The target was a DUF2147 domain-containing protein from Flavobacteriaceae.

Target sequence: MNSKVLMPFVCLLFFVQAYAQQGTIFGKWKTIDDETGEAKSTVEIYKKGDAVYGKVVAITDVTRQDEVCNKCEGNEKNTPVIGLDIIKNLKEDDGEYKGGTIFDPEKGKKYTAKIWLDEEDASILHVRGYIAFFYRTQDWIRIE

Starting minibinder sequence: MLEELKKLIEKADKVDAEKDFEEFEKVLREIGEMSKKIANKNFGVDTGSPEGRKSVEAFIKKQAGEPKEEAMKTLNGVLEEFEKWQ

Predicted structure:
Amino acid sequence: MNSKVLMPFVCLLFFVQAYAQQGTIFGKWKTIDDETGEAKSTVEIYKKGDAVYGKVVAITDVTRQDEVCNKCEGNEKNTPVIGLDIIKNLKEDDGEYKGGTIFDPEKGKKYTAKIWLDEEDASILHVRGYIAFFYRTQDWIRIE
Amino acid sequence: MLEELKKLIEKADKVDAEKDFEEFEKVLREIGEMSKKIANKNFGVDTGSPEGRKSVEAFIKKQAGEPKEEAMKTLNGVLEEFEKWQ
């Protein structure tokens, strides 16, 4: 087998990796507190079946690495915050992901959620939570 | 503040919106401002942002343009949601 056959496979693999990173909500995102501008955590957005989830994979504050979710309910109560799904059950609808929830483990509050990529900069994820006719939008920054 | 919001919604229900539209709109604005305070203090929403201000104005405009019966359903829904989420 000639080395020429091997080179097309390598190019194809690199091309697939580039497409997987561009224009997708999936991956790791640094969460930014919209009041202080400080990074609080890292959340990994991933697909589980036909739904989209978000898991806390890191906490910026080195003193909080062992925090548990004492305000969670059910089988998530007193489980580690690192590893917790704080975004659940979003479904894609015309480039947005909605119909699910986001949970704030510090406040113990759950909100209806919508997330979507910035139309011009795929390194920015808009994360919106709702209460009544009000909403609060944070911009999360892609890490990977 | 939830009891104050409830009283304002009851006040809106007593206004004859067809004969006294200006009073109805005024009470809707009071409801919007109280809802803004509740969202900020109880739920941490930044109601002073451009998005927060647009939400209040859009809410008032929409409810003032709806038949009163539909507006009242929406207003009671807002109260119910705030009560549910504390």
């Amino acid at each position: 087998m000639n080395s020429k056959v091997l080179m097309p496979f390598v190019c194809l693999l690199f091309f697939v990796q580039a497409y997987a990173q561009q224009g997708t909500i999936f991956g790791k995102w640094k969460t930014i507190d919209d009041e202080t501008g400080e990074a609080k955590s890292t959340v990994e957005i991933y697909k589980k079946g036909d739904a989209v989830y978000g898991k806390v994979v890191a906490i910026t504050d080195v003193t909080r690495q062992d925090e548990v979710c004492n305000k969670c309910e059910g089988n998530e109560k007193n489980t580690p915050v690192i590893g917790l799904d704080i975004i659940k059950n979003l479904k894609e609808d015309d480039g947005e992901y909605k119909g699910g929830t986001i949970f704030d483990p510090e406040k113990g509050k759950k909100y209806t959620a919508k997330i979507w990529l910035d139309e011009e900069d795929a390194s920015i994820l808009h994360v919106r939570g709702y209460i009544a006719f009000f909403y609060r939008t944070q911009d999360w920054i892609r890490i990977e | 503040m939830l009891e104050e919001l409830k009283k304002l919604i009851e006040k809106a229900d007593k206004v004859d919106a067809e004969k006294d539209f200006e009073e109805f709109e005024k009470v809707l604005r009071e409801i919007g401002e109280m809802s803004k305070k509740i969202a900020n203090k109880n739920f941490g929403v930044d109601t002073g942002s451009p998005e927060g201000r647009k939400s209040v104005e859009a809410f008032i405009k929409k409810q003032a343009g709806e038949p009163k019966e539909e507006a009242m359903k929406t207003l009671n829904g807002v109260l119910e949601e705030f009560e549910k989420w504390q």

All structures and outcomes here were computed predictions, not laboratory measurements.

## Round 1

Lys36Ile replaced a helix 2 lysine that lay against target Phe134, and Pro50Glu a helix 3 proline with no consistent target contact. Predicted binding deteriorated versus the starting design, which remained the parent. The variant could not be placed confidently on the target, leaving no contacts to explain the loss.

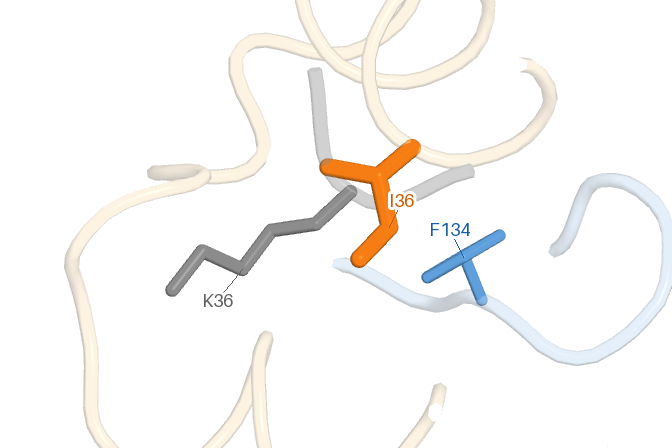
Lys36Ile beside target Phe134, with the old side chain gray, the new one orange and target residues blue. Here and below, any dashes link polar atoms that lie close in one sampled model; the description keeps to bonds found in a majority of the models.

## Round 2

Lys36Ala shortened the same lysine beside target Phe134, while Val45Ile enlarged a loop valine that only grazed target Ile131, Phe134 and Tyr135. The predicted outcome for target engagement was an improvement, and both mutations were carried forward. Ala36 still met Phe134, Ile45 packed against all three residues, and binder Phe43 gained contact with target Tyr111. Better filling of this hydrophobic patch probably helped, although neither mutation was tested alone.

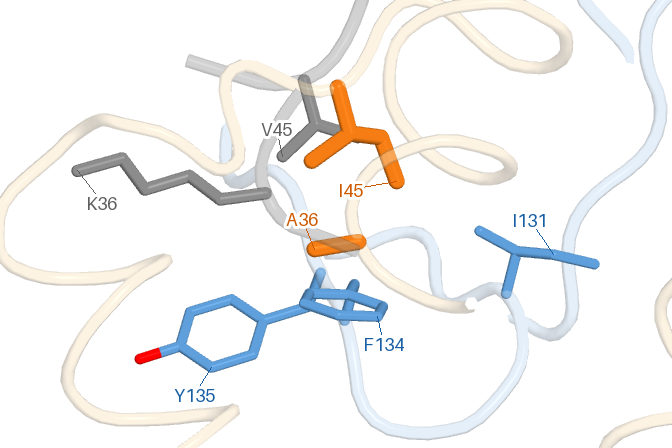
Val45Ile and Lys36Ala with target Ile131, Phe134 and Tyr135.

## Round 3

Gly44Glu changed a loop glycine that brushed target Arg136, and Phe59Val removed a helix 3 ring resting on target Phe133. Introducing them greatly decreased predicted affinity, and both were dropped. No reliable bound arrangement emerged. Losing either glycine's backbone freedom or the aromatic packing could have been responsible.

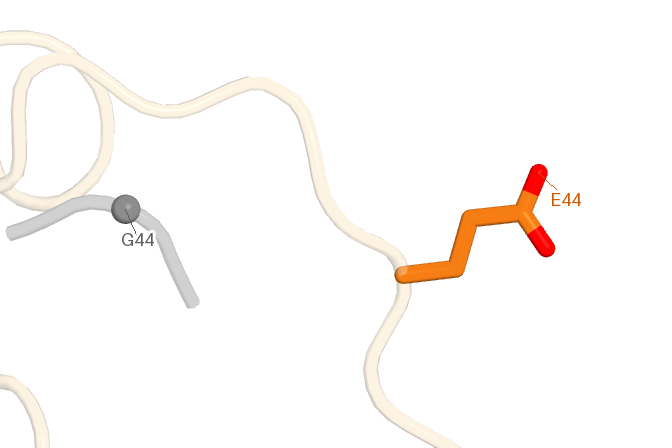
Gly44Glu, with the variant laid onto the parent's pose.

## Round 4

Trp85Arg replaced a helix 4 tryptophan that touched target Thr101, Lys110 and Ile131. Calculations indicated that it strongly favored complex formation, and the variant became the parent. Arg85 retained the Lys110 and Ile131 packing and hydrogen-bonded to target Thr112, although binder Asn42 lost a backbone hydrogen bond to target Lys109. Arginine probably suited this partly polar strand surface because its aliphatic stem can pack while its tip donates hydrogen bonds.

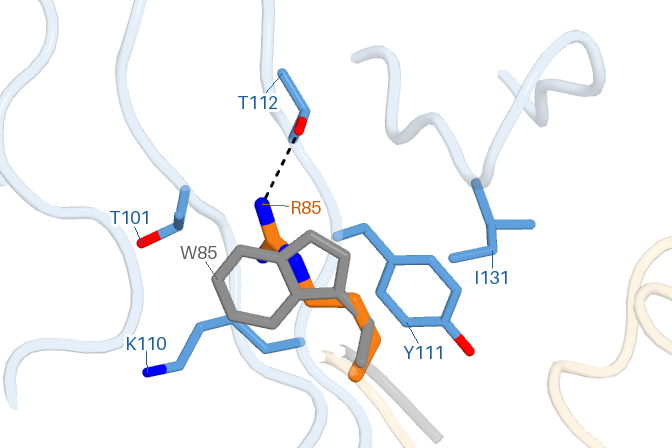
Trp85Arg with target Thr101, Lys110, Tyr111, Thr112 and Ile131.

## Round 5

In helix 3, Gly52Asn replaced a glycine that scarcely reached target Phe134, and Val56Arg a valine packed against that ring. The variant was predicted to be affinity-enhancing and became the parent. Asn52 lay against Phe134 and hydrogen-bonded to the backbone of target Tyr135, while Arg56 spanned target Phe133 and Phe134. Binder Ser55 traded its Phe134 contact for a hydrogen bond to the Phe133 backbone. Together, the mutations may have helped by supplying polar partners for the target's backbone while covering its rings.

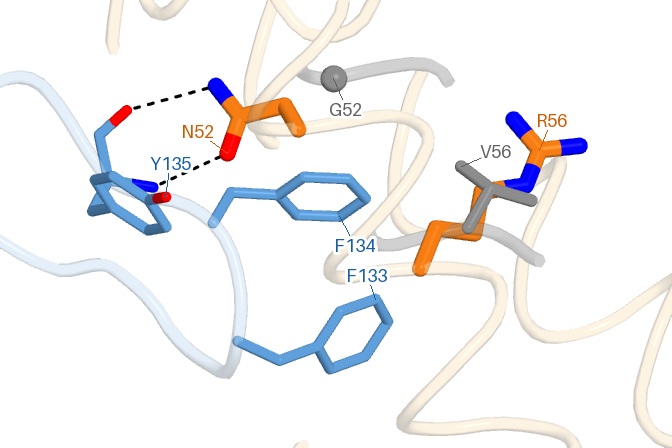
Gly52Asn and Val56Arg with target Phe133, Phe134 and Tyr135.

## Round 6

Ile45Trp enlarged the loop residue nestled against target Tyr111, Ile131, Phe134 and Tyr135. Modelled binding deteriorated sharply versus the parent, so isoleucine stayed. Tryptophan additionally reached target Gly129, Tyr130 and Arg136, but binder Phe43 lost its backbone hydrogen bond to Tyr111. The bulky ring may have displaced the binder's loop, at a cost that wider contact did not repay.

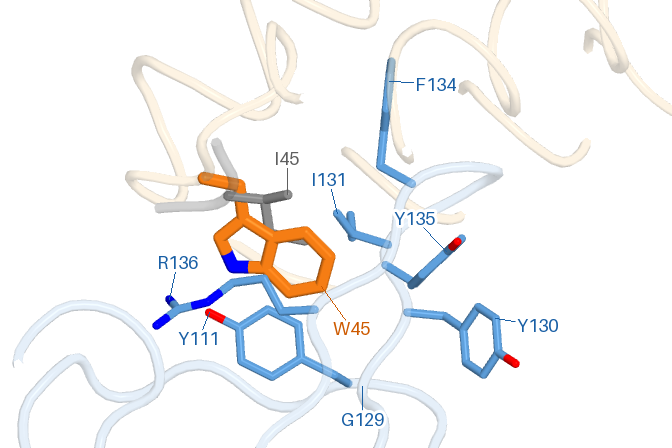
Ile45Trp with target Tyr111, Gly129 to Ile131 and Phe134 to Arg136.

## Round 7

Asn52Leu removed the amide that touched target Phe134 and bonded to the target backbone at Tyr135. The computed outcome for engagement was a large loss, and the parent was kept. Leucine packed against both residues without that bond. Binder Glu51 gained a hydrogen bond to Tyr135, but Ile45 and Arg85 both lost contact with target Tyr111. Since leucine is similar in size to asparagine, the missing polar group probably mattered.

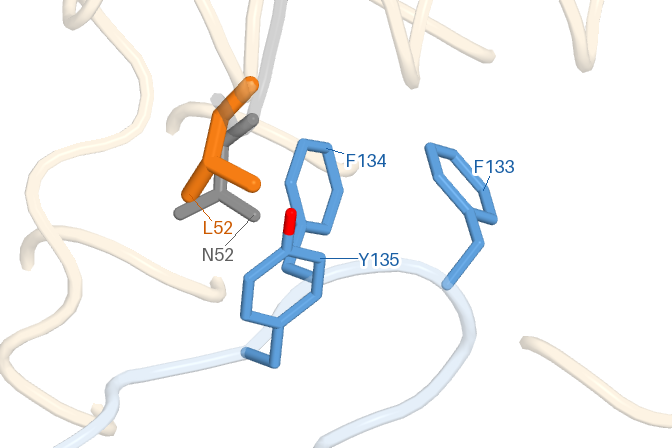
Asn52Leu with target Phe133, Phe134 and Tyr135.

## Round 8

Phe82Tyr added a hydroxyl to a helix 4 ring lying against target Ile131 and Ala132. Calculations indicated that it was roughly neutral toward complex formation, and it was not adopted. Tyrosine kept both contacts, suggesting that the shared ring was what counted. Binder Val78 lost contact with target Phe133, and Arg85 lost a hydrogen bond to the target's Lys110 backbone, at no evident net cost.

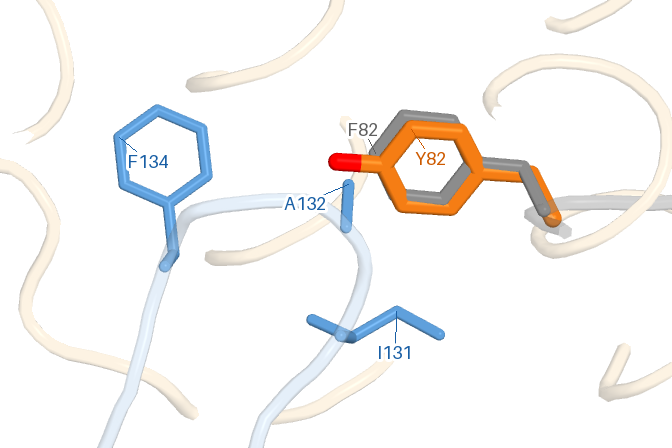
Phe82Tyr with target Ile131, Ala132 and Phe134.

## Round 9

Ile45Met altered the loop contact with target Tyr111, Ile131, Phe134 and Tyr135, while Ser55Glu replaced the serine bonded to the target's Phe133 backbone. Introducing the pair greatly decreased expected affinity, and neither was kept. Methionine extended to target Tyr130 and Arg136, and glutamate bonded to Tyr135 instead of Phe133. Nearby contacts shifted too: binder Asp46 formed a backbone hydrogen bond with Tyr135, while Asn52 came off target Phe134. This rearrangement may have spoiled the fit of helix 3, but either mutation could have caused it.

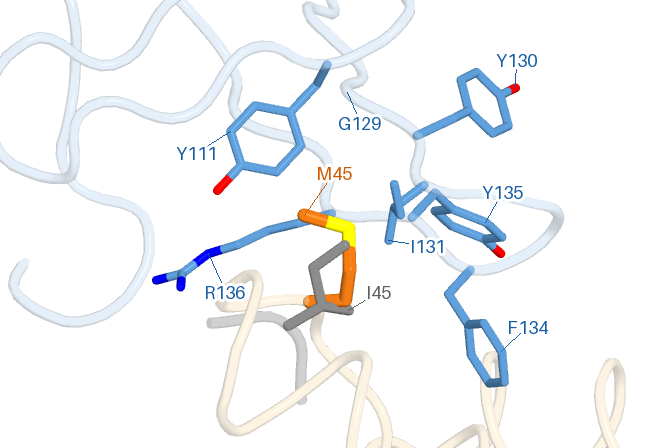
Ile45Met with target Tyr111, Gly129 to Ile131 and Phe134 to Arg136.

## Round 10

Ser55Pro removed the helix 3 hydroxyl that bonded to the backbone of target Phe133. The variant was predicted to be strongly affinity-lowering and was set aside. Proline only skimmed target Phe133 and Tyr135, and binder Ser35, Ile45 and Phe82 lost contact with target Phe133, Tyr111 and Ala132, respectively. Proline cannot donate a hydrogen bond and tends to distort helices, and both properties may have contributed.

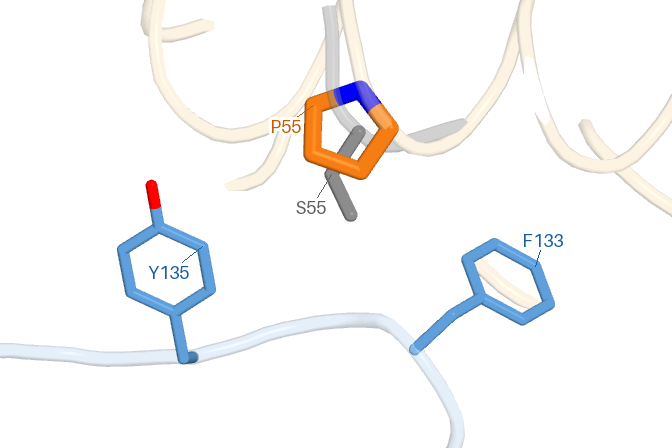
Ser55Pro with target Phe133 and Tyr135.

## Round 11

Asn52Gln lengthened the amide side chain that met target Phe134 and the Tyr135 backbone, and Arg56Phe replaced the arginine across target Phe133 and Phe134. Predicted binding fell far below that of the parent, which was retained. Gln52 preserved the hydrogen bond and Phe56 touched both rings, yet binder Ile45 lost target Tyr111 and Ile131, and Val78 lost target Phe133. The bond alone was apparently insufficient when the surrounding packing slipped, though the mutations' effects could not be separated.

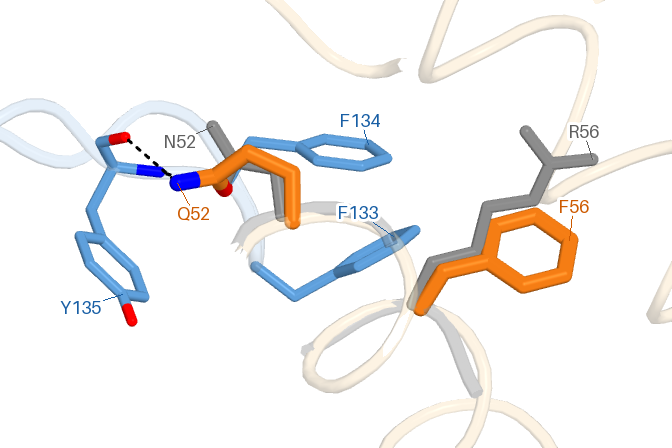
Asn52Gln and Arg56Phe with target Phe133, Phe134 and Tyr135.

## Round 12

Ser55Tyr replaced the serine bonded to the target's Phe133 backbone. Arg85Tyr replaced an arginine that lay along target Lys110, Tyr111 and Ile131 and bonded to Thr112 and the Lys110 backbone. The modelled outcome for engagement was a large loss, and both were discarded. Tyr55 touched target Tyr130, Phe133 and Tyr135, while Tyr85 kept only the Lys110 and Ile131 packing. Aromatic contact seemed a poor substitute for the hydrogen bonds lost at both positions.

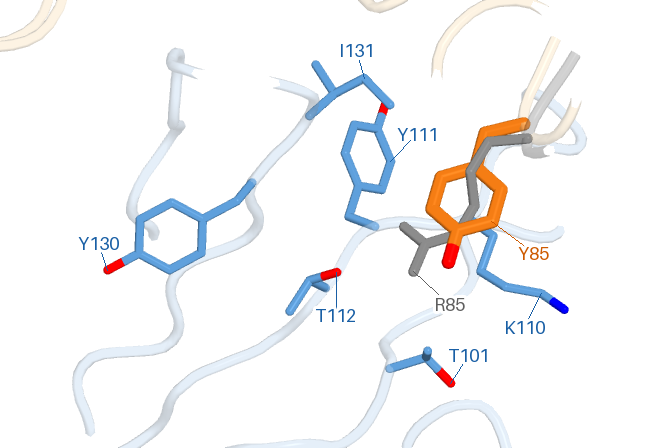
Arg85Tyr with target Thr101, Lys110 to Thr112, Tyr130 and Ile131.

## Round 13

Asn52Trp put a large ring where asparagine had touched target Phe134 and bonded to the Tyr135 backbone. Introducing it sharply decreased predicted affinity, so asparagine stayed. Tryptophan covered target Phe133 through Tyr135 without the bond. Despite some added packing elsewhere, binder Ile45 lost target Tyr111 and Ile131. As with leucine, the result suggested that this site preferred a compact polar group.

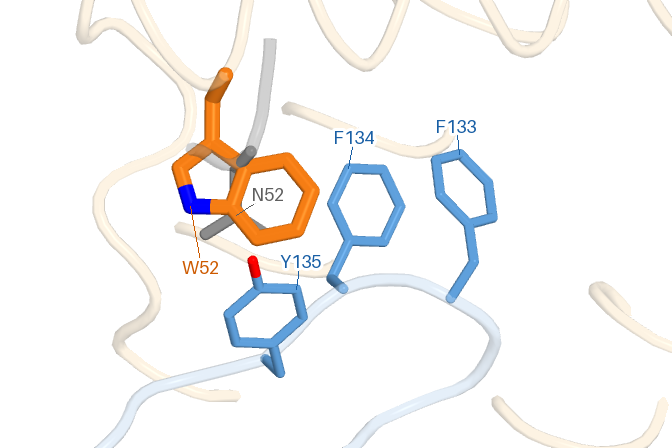
Asn52Trp with target Phe133, Phe134 and Tyr135.

## Round 14

In helix 4, Glu81Ser shortened a glutamate that touched target Ile131 and bonded to the Ala132 backbone, while Arg85Tyr replaced the arginine bonded to target Lys110 and Thr112. Calculations indicated that the pair disfavored complex formation, and the parent stood. Ser81 hardly reached Ile131 or Ala132, and Tyr85 rested on Lys110 and Ile131 without hydrogen bonding. Lost polar contacts at either position could have accounted for the decline.

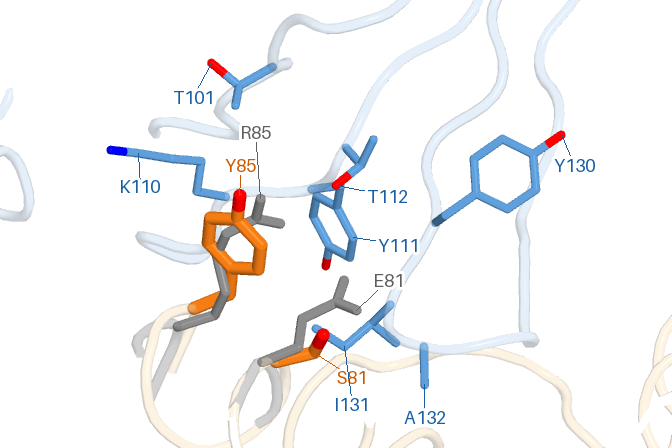
Glu81Ser and Arg85Tyr with target residues including Lys110, Thr112, Ile131 and Ala132.

## Round 15

Glu51Asn changed a helix 3 residue lying against target Tyr135, and Phe82Tyr again altered the ring against target Ile131 and Ala132. The variant was predicted to be broadly affinity-preserving and was not carried forward. Both new residues kept those contacts, although binder Arg85 again lost its bond to the target's Lys110 backbone. A negative charge at binder position 51 appeared dispensable.

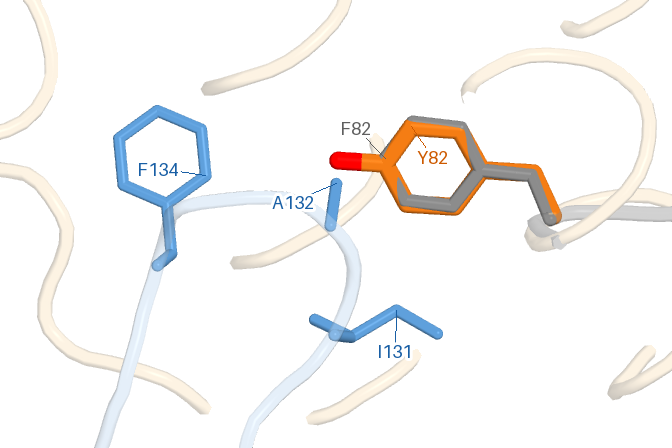
Phe82Tyr with target Ile131, Ala132 and Phe134.

## Round 16

Ala39Val enlarged a helix 2 alanine touching target Phe134. Predicted binding held about steady versus the parent, which was kept. Valine also reached target Ile131, and the binder's Gly44 backbone bonded to target Arg136. However, binder Ser35 and Val78 lost target Phe133, and Arg85 lost target Ile131, so gains and losses may have cancelled.

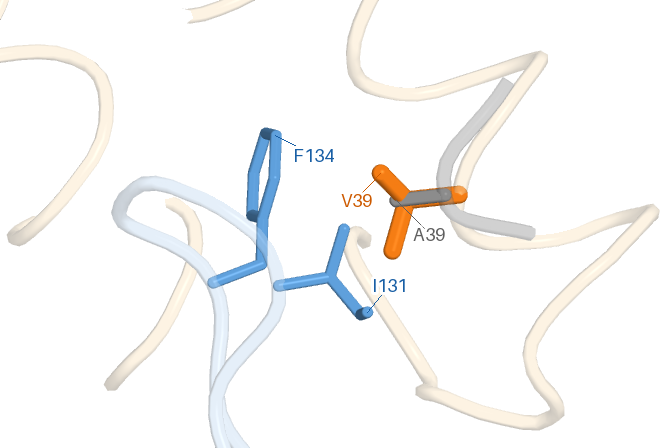
Ala39Val with target Ile131 and Phe134.

## Round 17

Ala58Glu changed a helix 3 alanine with no lasting target contact, alongside Arg85Tyr at the arginine bonded to target Lys110 and Thr112. The expected outcome for engagement was a loss, and neither was adopted. Glu58 likewise found no steady partner, while Tyr85 touched target Lys110 and Ile131 but made neither bond. Losing arginine was the likelier cause, although an indirect effect of the glutamate remained possible.

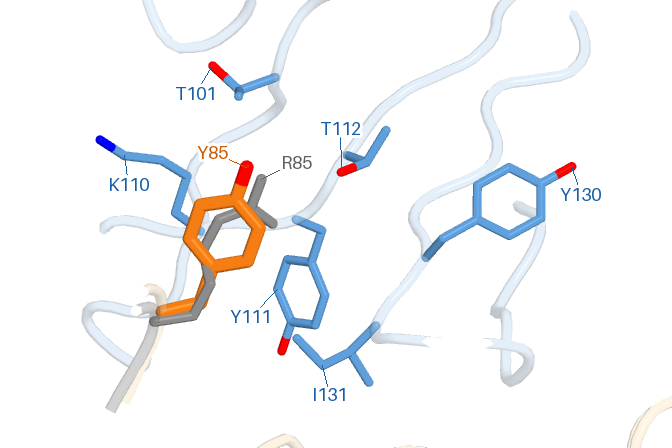
Arg85Tyr with target Thr101, Lys110 to Thr112, Tyr130 and Ile131.

## Round 18

Ser35Glu replaced a helix 2 serine touching target Phe133, and Ile45Phe the loop isoleucine against target Tyr111, Ile131, Phe134 and Tyr135. Introducing them decreased computed affinity, and the parent was retained. Glu35 still met Phe133, and Phe45 spread onto target Gly129, Tyr130 and Arg136, but binder Val78 lost target Phe133 and Arg85 lost target Tyr111. The resemblance to Ile45Trp suggested excess bulk in the loop, though Ser35Glu may have contributed.

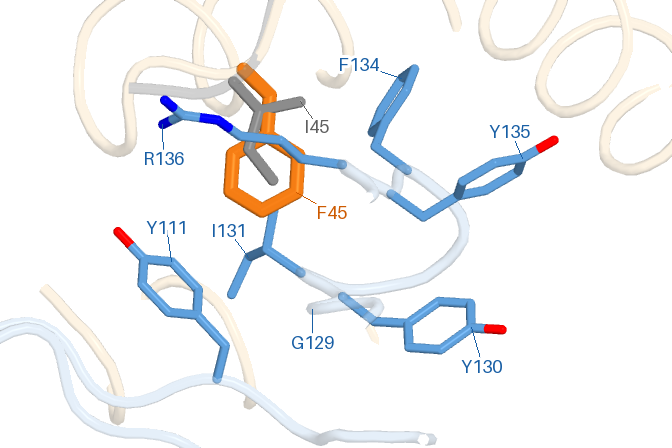
Ile45Phe with target Tyr111, Gly129 to Ile131 and Phe134 to Arg136.

## What the predictions favored

The best design was the round 5 variant, carrying Lys36Ala, Val45Ile, Gly52Asn, Val56Arg and Trp85Arg. Its predicted binding was far better than that of the starting design, and its interface was modelled with confidence.

Final sequence: MLEELKKLIEKADKVDAEKDFEEFEKVLREIGEMSAKIANKNFGIDTGSPENRKSREAFIKKQAGEPKEEAMKTLNGVLEEFEKRQ

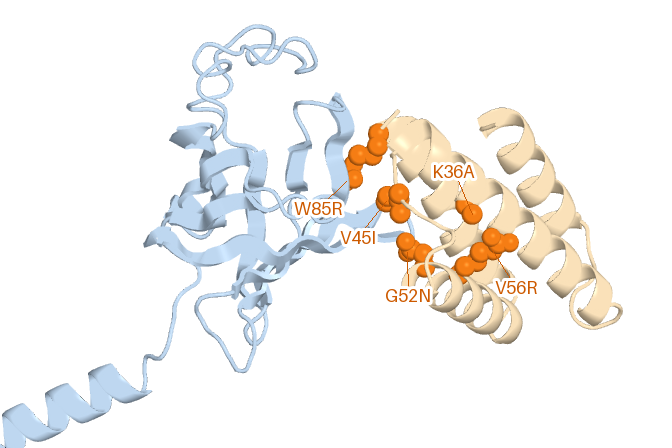
The final complex, with the target pale blue, the binder pale orange and side chains that differ from the start as orange spheres.

The predictions favored a binder that enclosed the target's hydrophobic stretch from Ile131 to Tyr135 while hydrogen-bonding to its backbone. On the binder, Phe43, Ile45, Arg56, Phe59, Val78 and Phe82 supplied much of the packing, with small residues at 36 and 39 beside target Phe134. The backbone partners were a compact amide at 52, a small hydroxyl at 55 and glutamate at 81. Arginine at 85, bonded to target Lys110 and Thr112, gave the only gain traceable to a single mutation.

Valine at 39 and tyrosine at 82, with or without asparagine at 51, were tolerated without benefit. The clearest things to avoid were tryptophan at 45, leucine or tryptophan at 52, and proline at 55. Paired mutations argued less directly against methionine or phenylalanine at 45, larger residues at 55 and tyrosine at 85. Overall, the predictions favored snug side chains and well-placed hydrogen bonds over bulk that merely touched more of the target.